Q: A histidine at the very start of the target's chain hydrogen-bonds to an aspartate of this 63-residue minibinder. The target is the hydrogenase maturation factor HypA from Bacteroidota.

Target: MHELSIVMGIIDIAKKELKRAELSKIETIELEIGTLSGVEFEAFDFAWKIAVNDTVLEKAECNINRIEAKAKCVSCGHIFKTSSVFDQCPKCNELFSEILSGKELRVKSLTAS

Starting binder: QKKIRPYPMPFYDEGFLMQILDAAEEYEAAGEHEKAERFRENYEKNRREQEEEIAAAEARAAQ

Predicted complex (target, then binder):
């Protein structure tokens, strides 16, 4: 399962950071997940609830910042909101754009004690 | 409490890359062979960039 693999990777990051900081408990974790990351939110939420049991993240508050996808047309430079790699520039119908945001998939921060 | 900002460790994630390949396949099925090839080229560009980003992150983590 794609989302489960992602959650396992996040758990590993949290474990390493907790050990490096020589702390014992994670209070909160802040994630950034872009709308073009390919992550299905409901599947991610389901995978999270199962996978974090008996890990450093079991009791942690998980805050997900969903990042809107924005693109810049490679032809005319118009900046527009996008929901798909299929979306063409609304100004000039150019097929390709530079993705300015929306591909994010990362741990933004942790709080620990 | 202490706030920790992990070193940015990009995950390898096929989701974005697969969307580009899916677009290429749809154009191919519609007979739009030139557009399909442009999407396949875009896929390879994005794949290489992701691999380079992962390699850079791994090198930093090893320091």
């Amino acid at each position: 399962m794609h989302e489960l693999s992602i959650v396992m990777g996040i758990i590993d990051i949290a474990k390493k950071e907790l050990k490096r900081a020589e702390l014992s408990k994670i209070e909160t974790i802040e994630l950034e997940i872009g709308t073009l990351s390919g992550v299905e939110f409901e599947a991610f939420d389901f995978a999270w609830k199962i996978a974090v049991n008996d890990t450093v993240l079991e009791k942690a508050e998980c805050n997900i910042n969903r990042i809107e996808a924005k693109a810049k047309c490679v032809s005319c430079g118009h900046i527009f909101k996008t929901s798909s790699v299929f979306d063409q520039c609304p100004k000039c119908n150019e097929l390709f754009s530079e993705i300015l945001s929306g591909k994010e998939l990362r741990v933004k921060s942790l709080t620990a004690s | 409490q202490k706030k920790i900002r992990p070193y940015p460790m990009p995950f390898y994630d096929e989701g974005f890359l697969m969307q580009i390949l899916d677009a290429a396949e749809e154009y191919e099925a519609a007979g739009e062979h030139e557009k399909a090839e442009r999407f396949r080229e875009n896929y390879e560009k994005n794949r290489r960039e992701q691999e380079e980003e992962i390699a850079a992150a791994e090198a930093r983590a090893a320091q």

What else makes contact?

A: The binder's opening loop follows the target strand from L105 to A112, while its helices cover target F86, L95 and F96. Every structure and verdict on binding here is computed from a model, not measured.

Q: What comes of K to R at position 3 with E to M at position 26?

A: The pair ranks far higher and becomes the incumbent. Binder K3 rests against target S109 and T111, whereas R3 only grazes that strand. In the first helix, M26 keeps the glutamate's contact with target F86, and a nonpolar side chain plausibly suits that ring better, though this step cannot separate the substitutions.

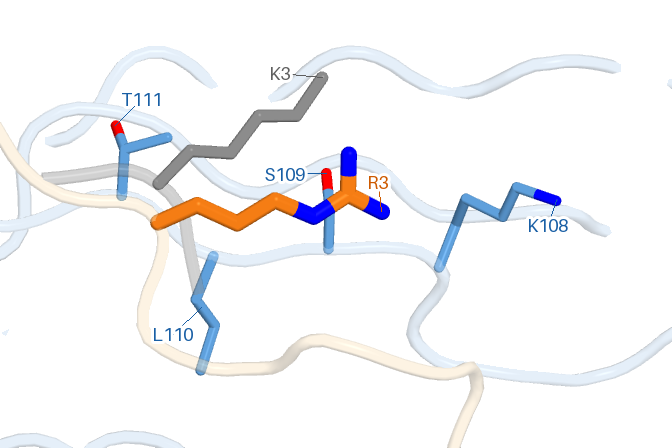
K to R at position 3, old side chain gray and new orange, beside target K108 through T111 in blue. In every panel, a dashed line is a polar contact in that particular model; the discussion ignores those that don't recur across predictions.

Q: And F to L at position 11?

A: It is a better predicted binder and is kept. This loop residue still meets target G9, I10, I13 and L105, exchanging I6 and V107 for R106. Leucine may fit this hydrophobic groove more comfortably than a rigid ring.

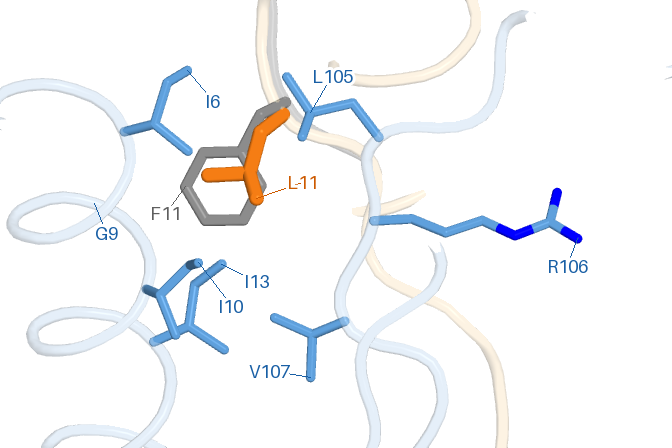
F to L at position 11, with target I10, I13 and L105.

Q: R to T at position 3, with L to Y at position 11?

A: That ranks far lower. Position 3 stays in light contact, but binder Y11 loses the backbone hydrogen bond to target L105, making the bulkier, more polar tyrosine the likelier cause.

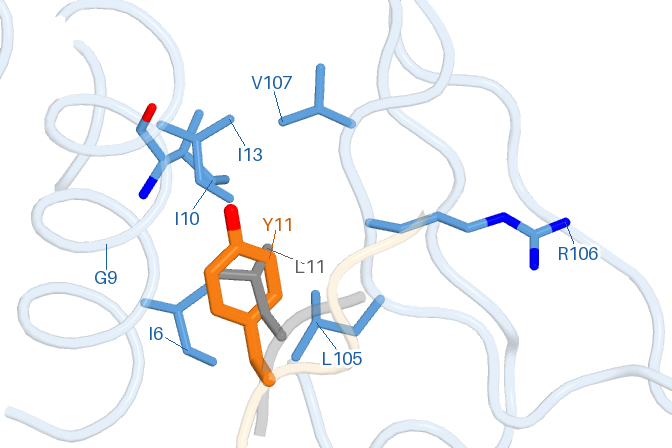
L to Y at position 11, with target I10, I13 and L105.

Q: What about D to G at position 13?

A: It underperforms in silico. Binder D13, in the loop, hydrogen-bonds to target H2 and the G38 backbone. Glycine loses both bonds and merely brushes target L105, which probably explains the drop.

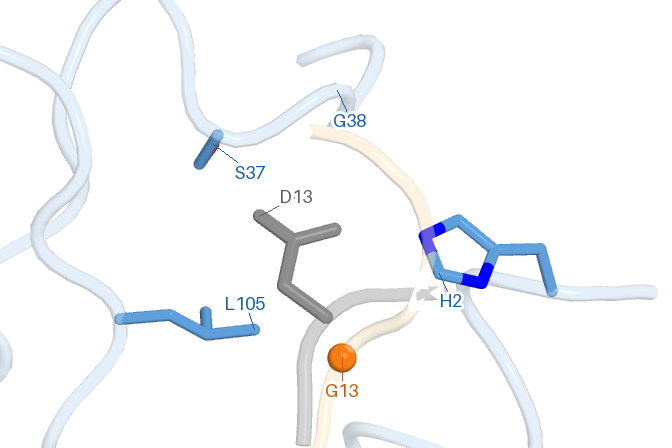
D to G at position 13, near target H2, G38 and L105.

Q: D to S at position 13, plus R to N at position 38?

A: This also ranks lower. Serine replaces the aspartate's bonds with one to the target S37 backbone. In the second helix, binder N38 still touches target F96 but lacks arginine's salt bridge to E94. Either loss could matter.

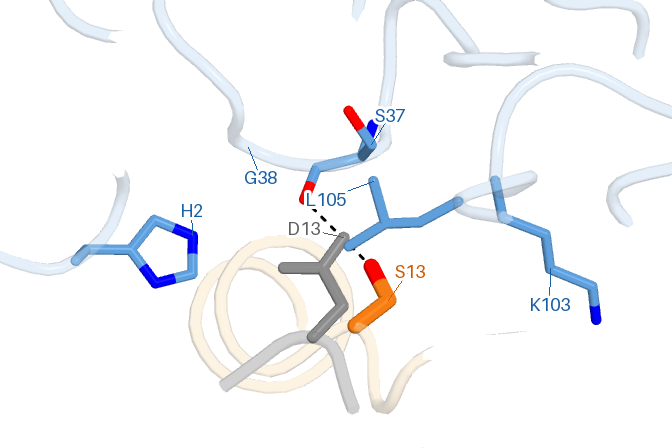
D to S at position 13, near target H2, S37 and G38.

Q: How do R to I at position 5 and F to M at position 39 fare?

A: They give a far poorer predicted binder. Isoleucine gains a backbone bond to target L110 but forfeits the loop's salt bridge to E17. Binder F39 spans target L95 and F96, while methionine reaches only F96, perhaps leaving that patch less well covered.

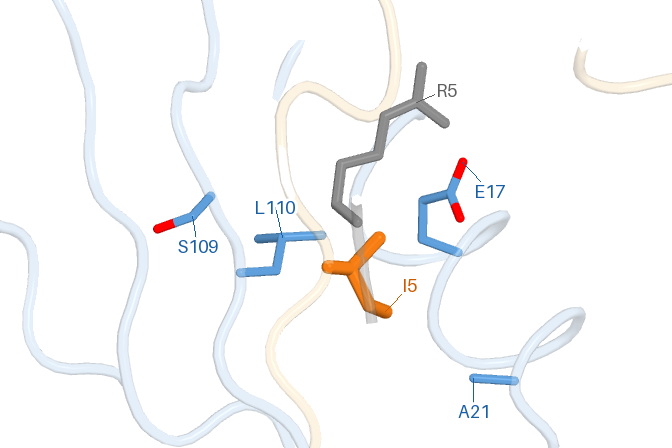
R to I at position 5, beside target E17, S109 and L110.

Q: K to R at position 2, with P to N at position 8?

A: The ranking hardly moves, so the incumbent stays. Binder R2 keeps the backbone bond to target A112. At position 8, contact with target R106 goes and a hydrogen bond to K108 appears, possibly an even trade.

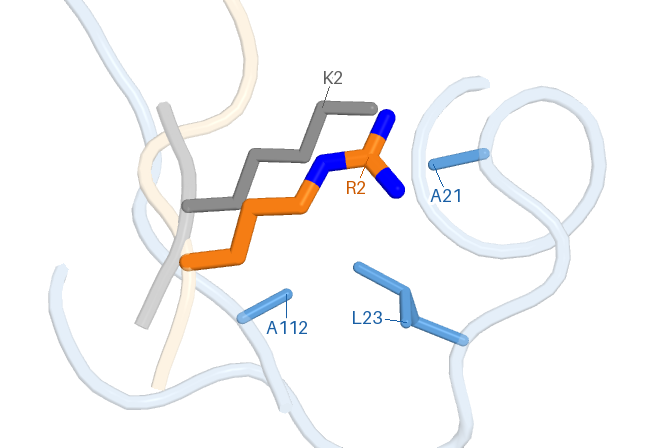
K to R at position 2, beside target L23 and A112.

Q: M to W at position 9, with Y to N at position 12?

A: This step underperforms heavily in silico. Binder W9 retains methionine's contacts with target I13 and V107 and adds E17, while N12 loses tyrosine's faint contacts with target H2, I6 and L105. These small shifts do not explain so large a fall.

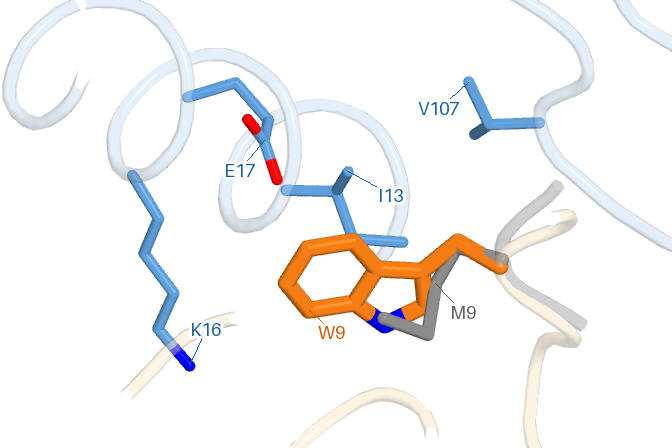
M to W at position 9, with target I13, E17 and V107.

Q: What does R to K at position 3 do alone?

A: It ranks about level, and R3 stays. Lysine leans on target S109 where arginine skims the strand. This suggests that binder M26 supplies most of the first step's gain.

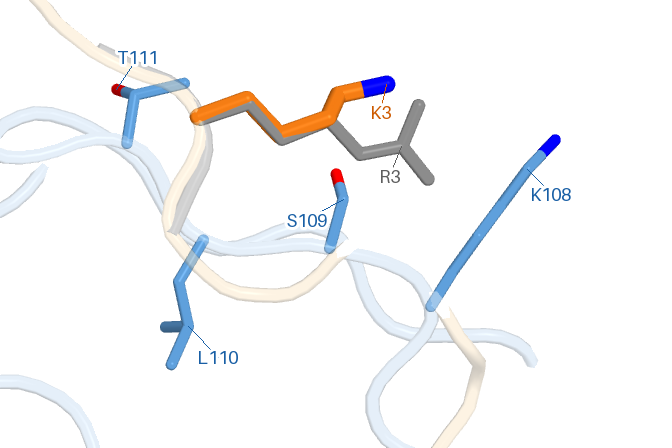
R to K at position 3, along target K108 through T111.

Q: And K to I at position 2?

A: Essentially a tie, leaving the incumbent in place. The contact with target L23 and the bond to A112 persist; a bond between backbones needs no particular side chain.

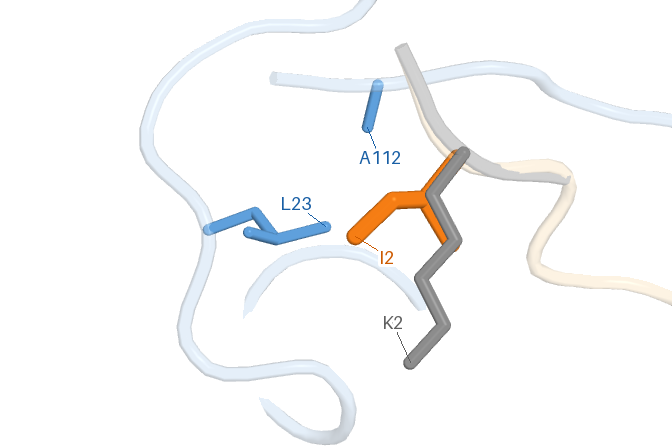
K to I at position 2, beside target L23 and A112.

Q: M to V at position 9, with Q to L at position 19?

A: The variant ranks far lower. Valine keeps the contacts with target I13 and V107. In the first helix, leucine presses on target L36 and G38, which glutamine only skims, and binder D13 loses its bond to G38. Disturbing that polar site may contribute, but neither substitution is isolated.

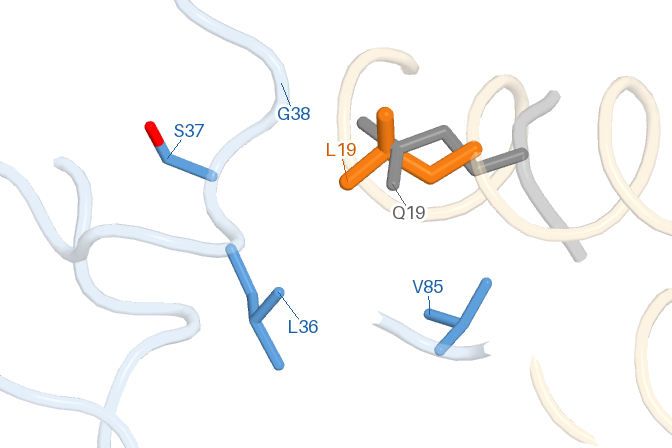
Q to L at position 19, near target L36, G38 and V85.

Q: L to K at position 11, with E to N at position 49?

A: It is a far poorer predicted binder, and its placement on the target is uncertain. Lysine would bring a charge into the hydrophobic groove, and asparagine cannot keep the second helix's salt bridge to target K103. Both are plausible costs.

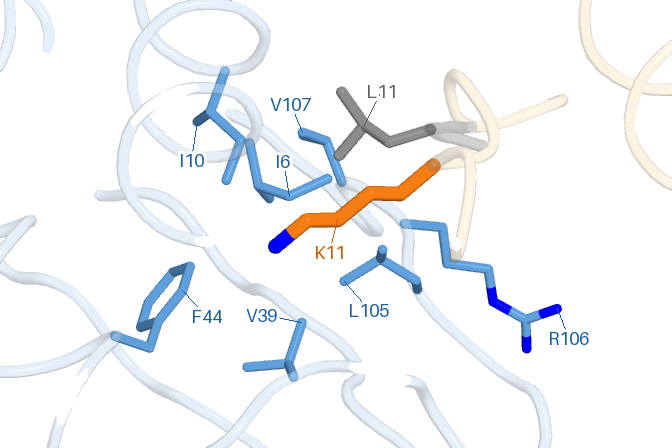
L to K at position 11, overlaid on the incumbent's pose, with target I6, I10 and L105.

Q: What follows from R to N at position 5 and Y to F at position 27?

A: Together they outperform the incumbent in silico and replace it. Binder N5 trades the salt bridge with target E17 for hydrogen bonds to the K108 and L110 backbone. In the first helix, F27 settles against target L95, which tyrosine hardly reaches. Either may help, although binder R38 loses its salt bridge to target E94.

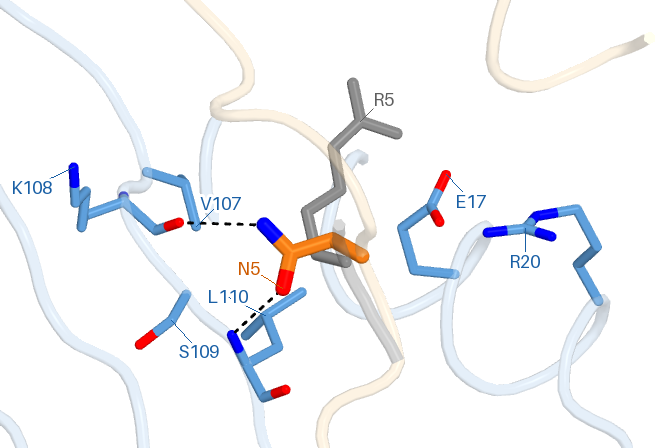
R to N at position 5, with target E17, K108 and L110.

Q: L to M at position 11?

A: It ranks about the same, so leucine stays. Methionine keeps the groove contacts and adds target I6, suggesting that a flexible nonpolar chain also fits.

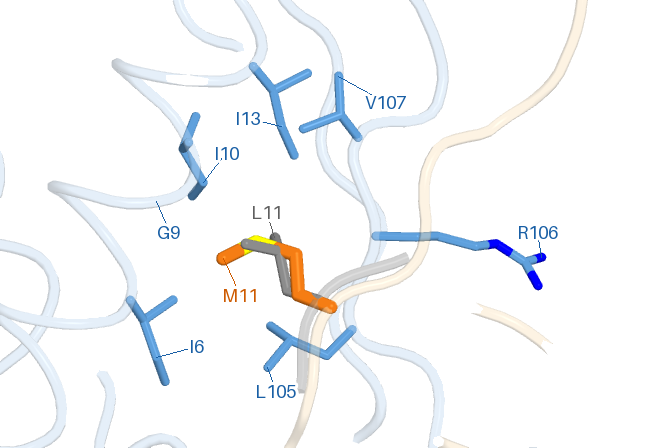
L to M at position 11, with target I6, I10 and L105.

Q: K to H at position 2, with L to Y at position 11?

A: That underperforms by a wide margin in silico. The new histidine keeps the backbone bond to target A112. Tyrosine holds its backbone bond this time, but no longer nestles against target I10 and L105. Since position 2 tolerates other substitutions, tyrosine is again the suspect.

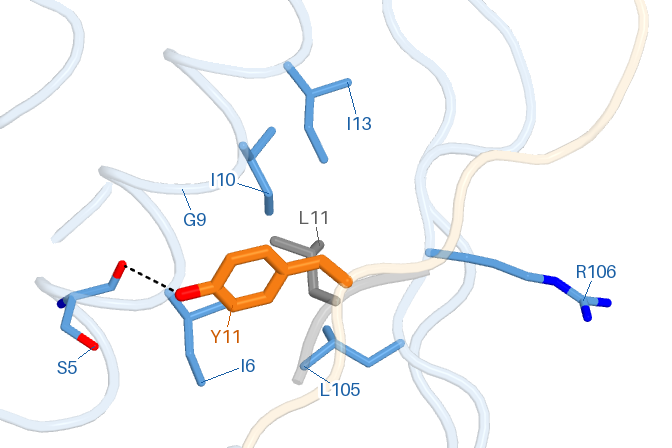
L to Y at position 11, with target I6, I10, I13 and L105.

Q: I to L at position 4, with P to E at position 10?

A: The result is a poorer predicted binder. Binder E10 turns proline's glancing contact with target R106 into a salt bridge, but L4 loses isoleucine's contacts with target L18, R20 and A21. Isoleucine's shape or proline's stiffness may be missed.

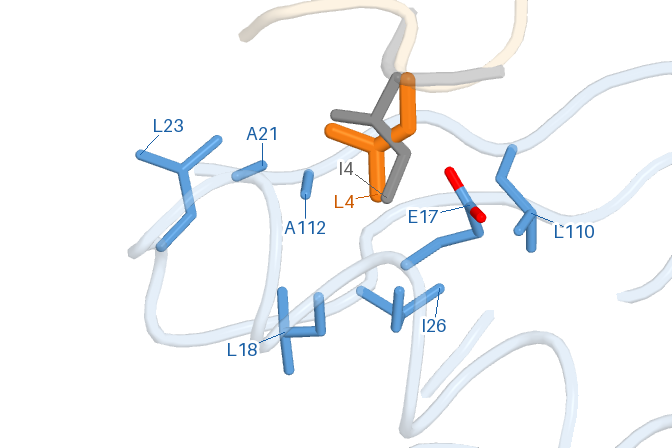
I to L at position 4, with target L18, A21 and L110.

Q: I to G at position 4, with N to I at position 5?

A: It ranks lower. Glycine gives up nearly all of isoleucine's contacts, and binder I5, though touching target E17, S109 and L110, lacks asparagine's hydrogen bonds. Both probably loosen the loop.

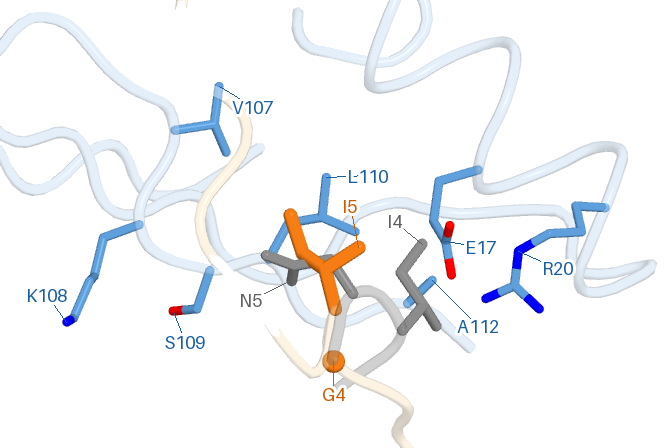
I to G at position 4 and N to I at position 5, with target E17, K108 and L110.

Q: Which design ranks highest overall?

A: The one carrying R3, N5, L11, M26 and F27. It is a far better predicted binder than the start, with a confidently modelled interface.

Its sequence: QKRINPYPMPLYDEGFLMQILDAAEMFEAAGEHEKAERFRENYEKNRREQEEEIAAAEARAAQ

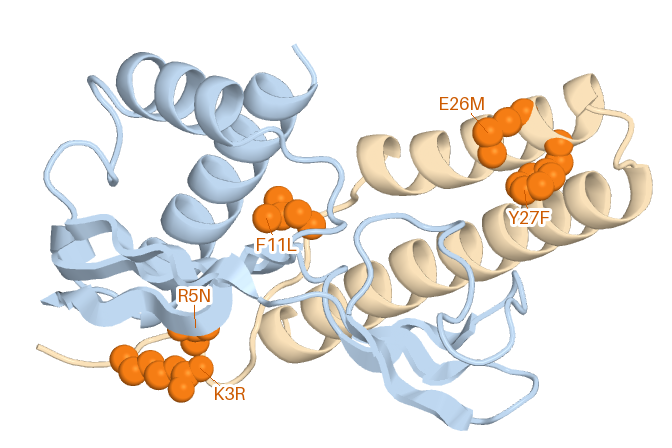
The final complex, target pale blue and binder pale orange, with side chains that differ from the start as orange spheres.

Q: What does this target want from a binder?

A: The predictions favor a loop that pairs its backbone with the target strand through binder positions 2, 4, 9 and 11. They prefer leucine or methionine at 11 and aspartate at 13, while 2 and 3 allow some variety. On evidence from paired substitutions, they also favor isoleucine at 4, hydrogen-bonding asparagine at 5, methionine at 9, and nonpolar M26, F27 and F39 over target F86, L95 and F96. They disfavor rings at 11 and glycine at 13, and probably also a charge at 11, glycine at 4 and isoleucine at 5.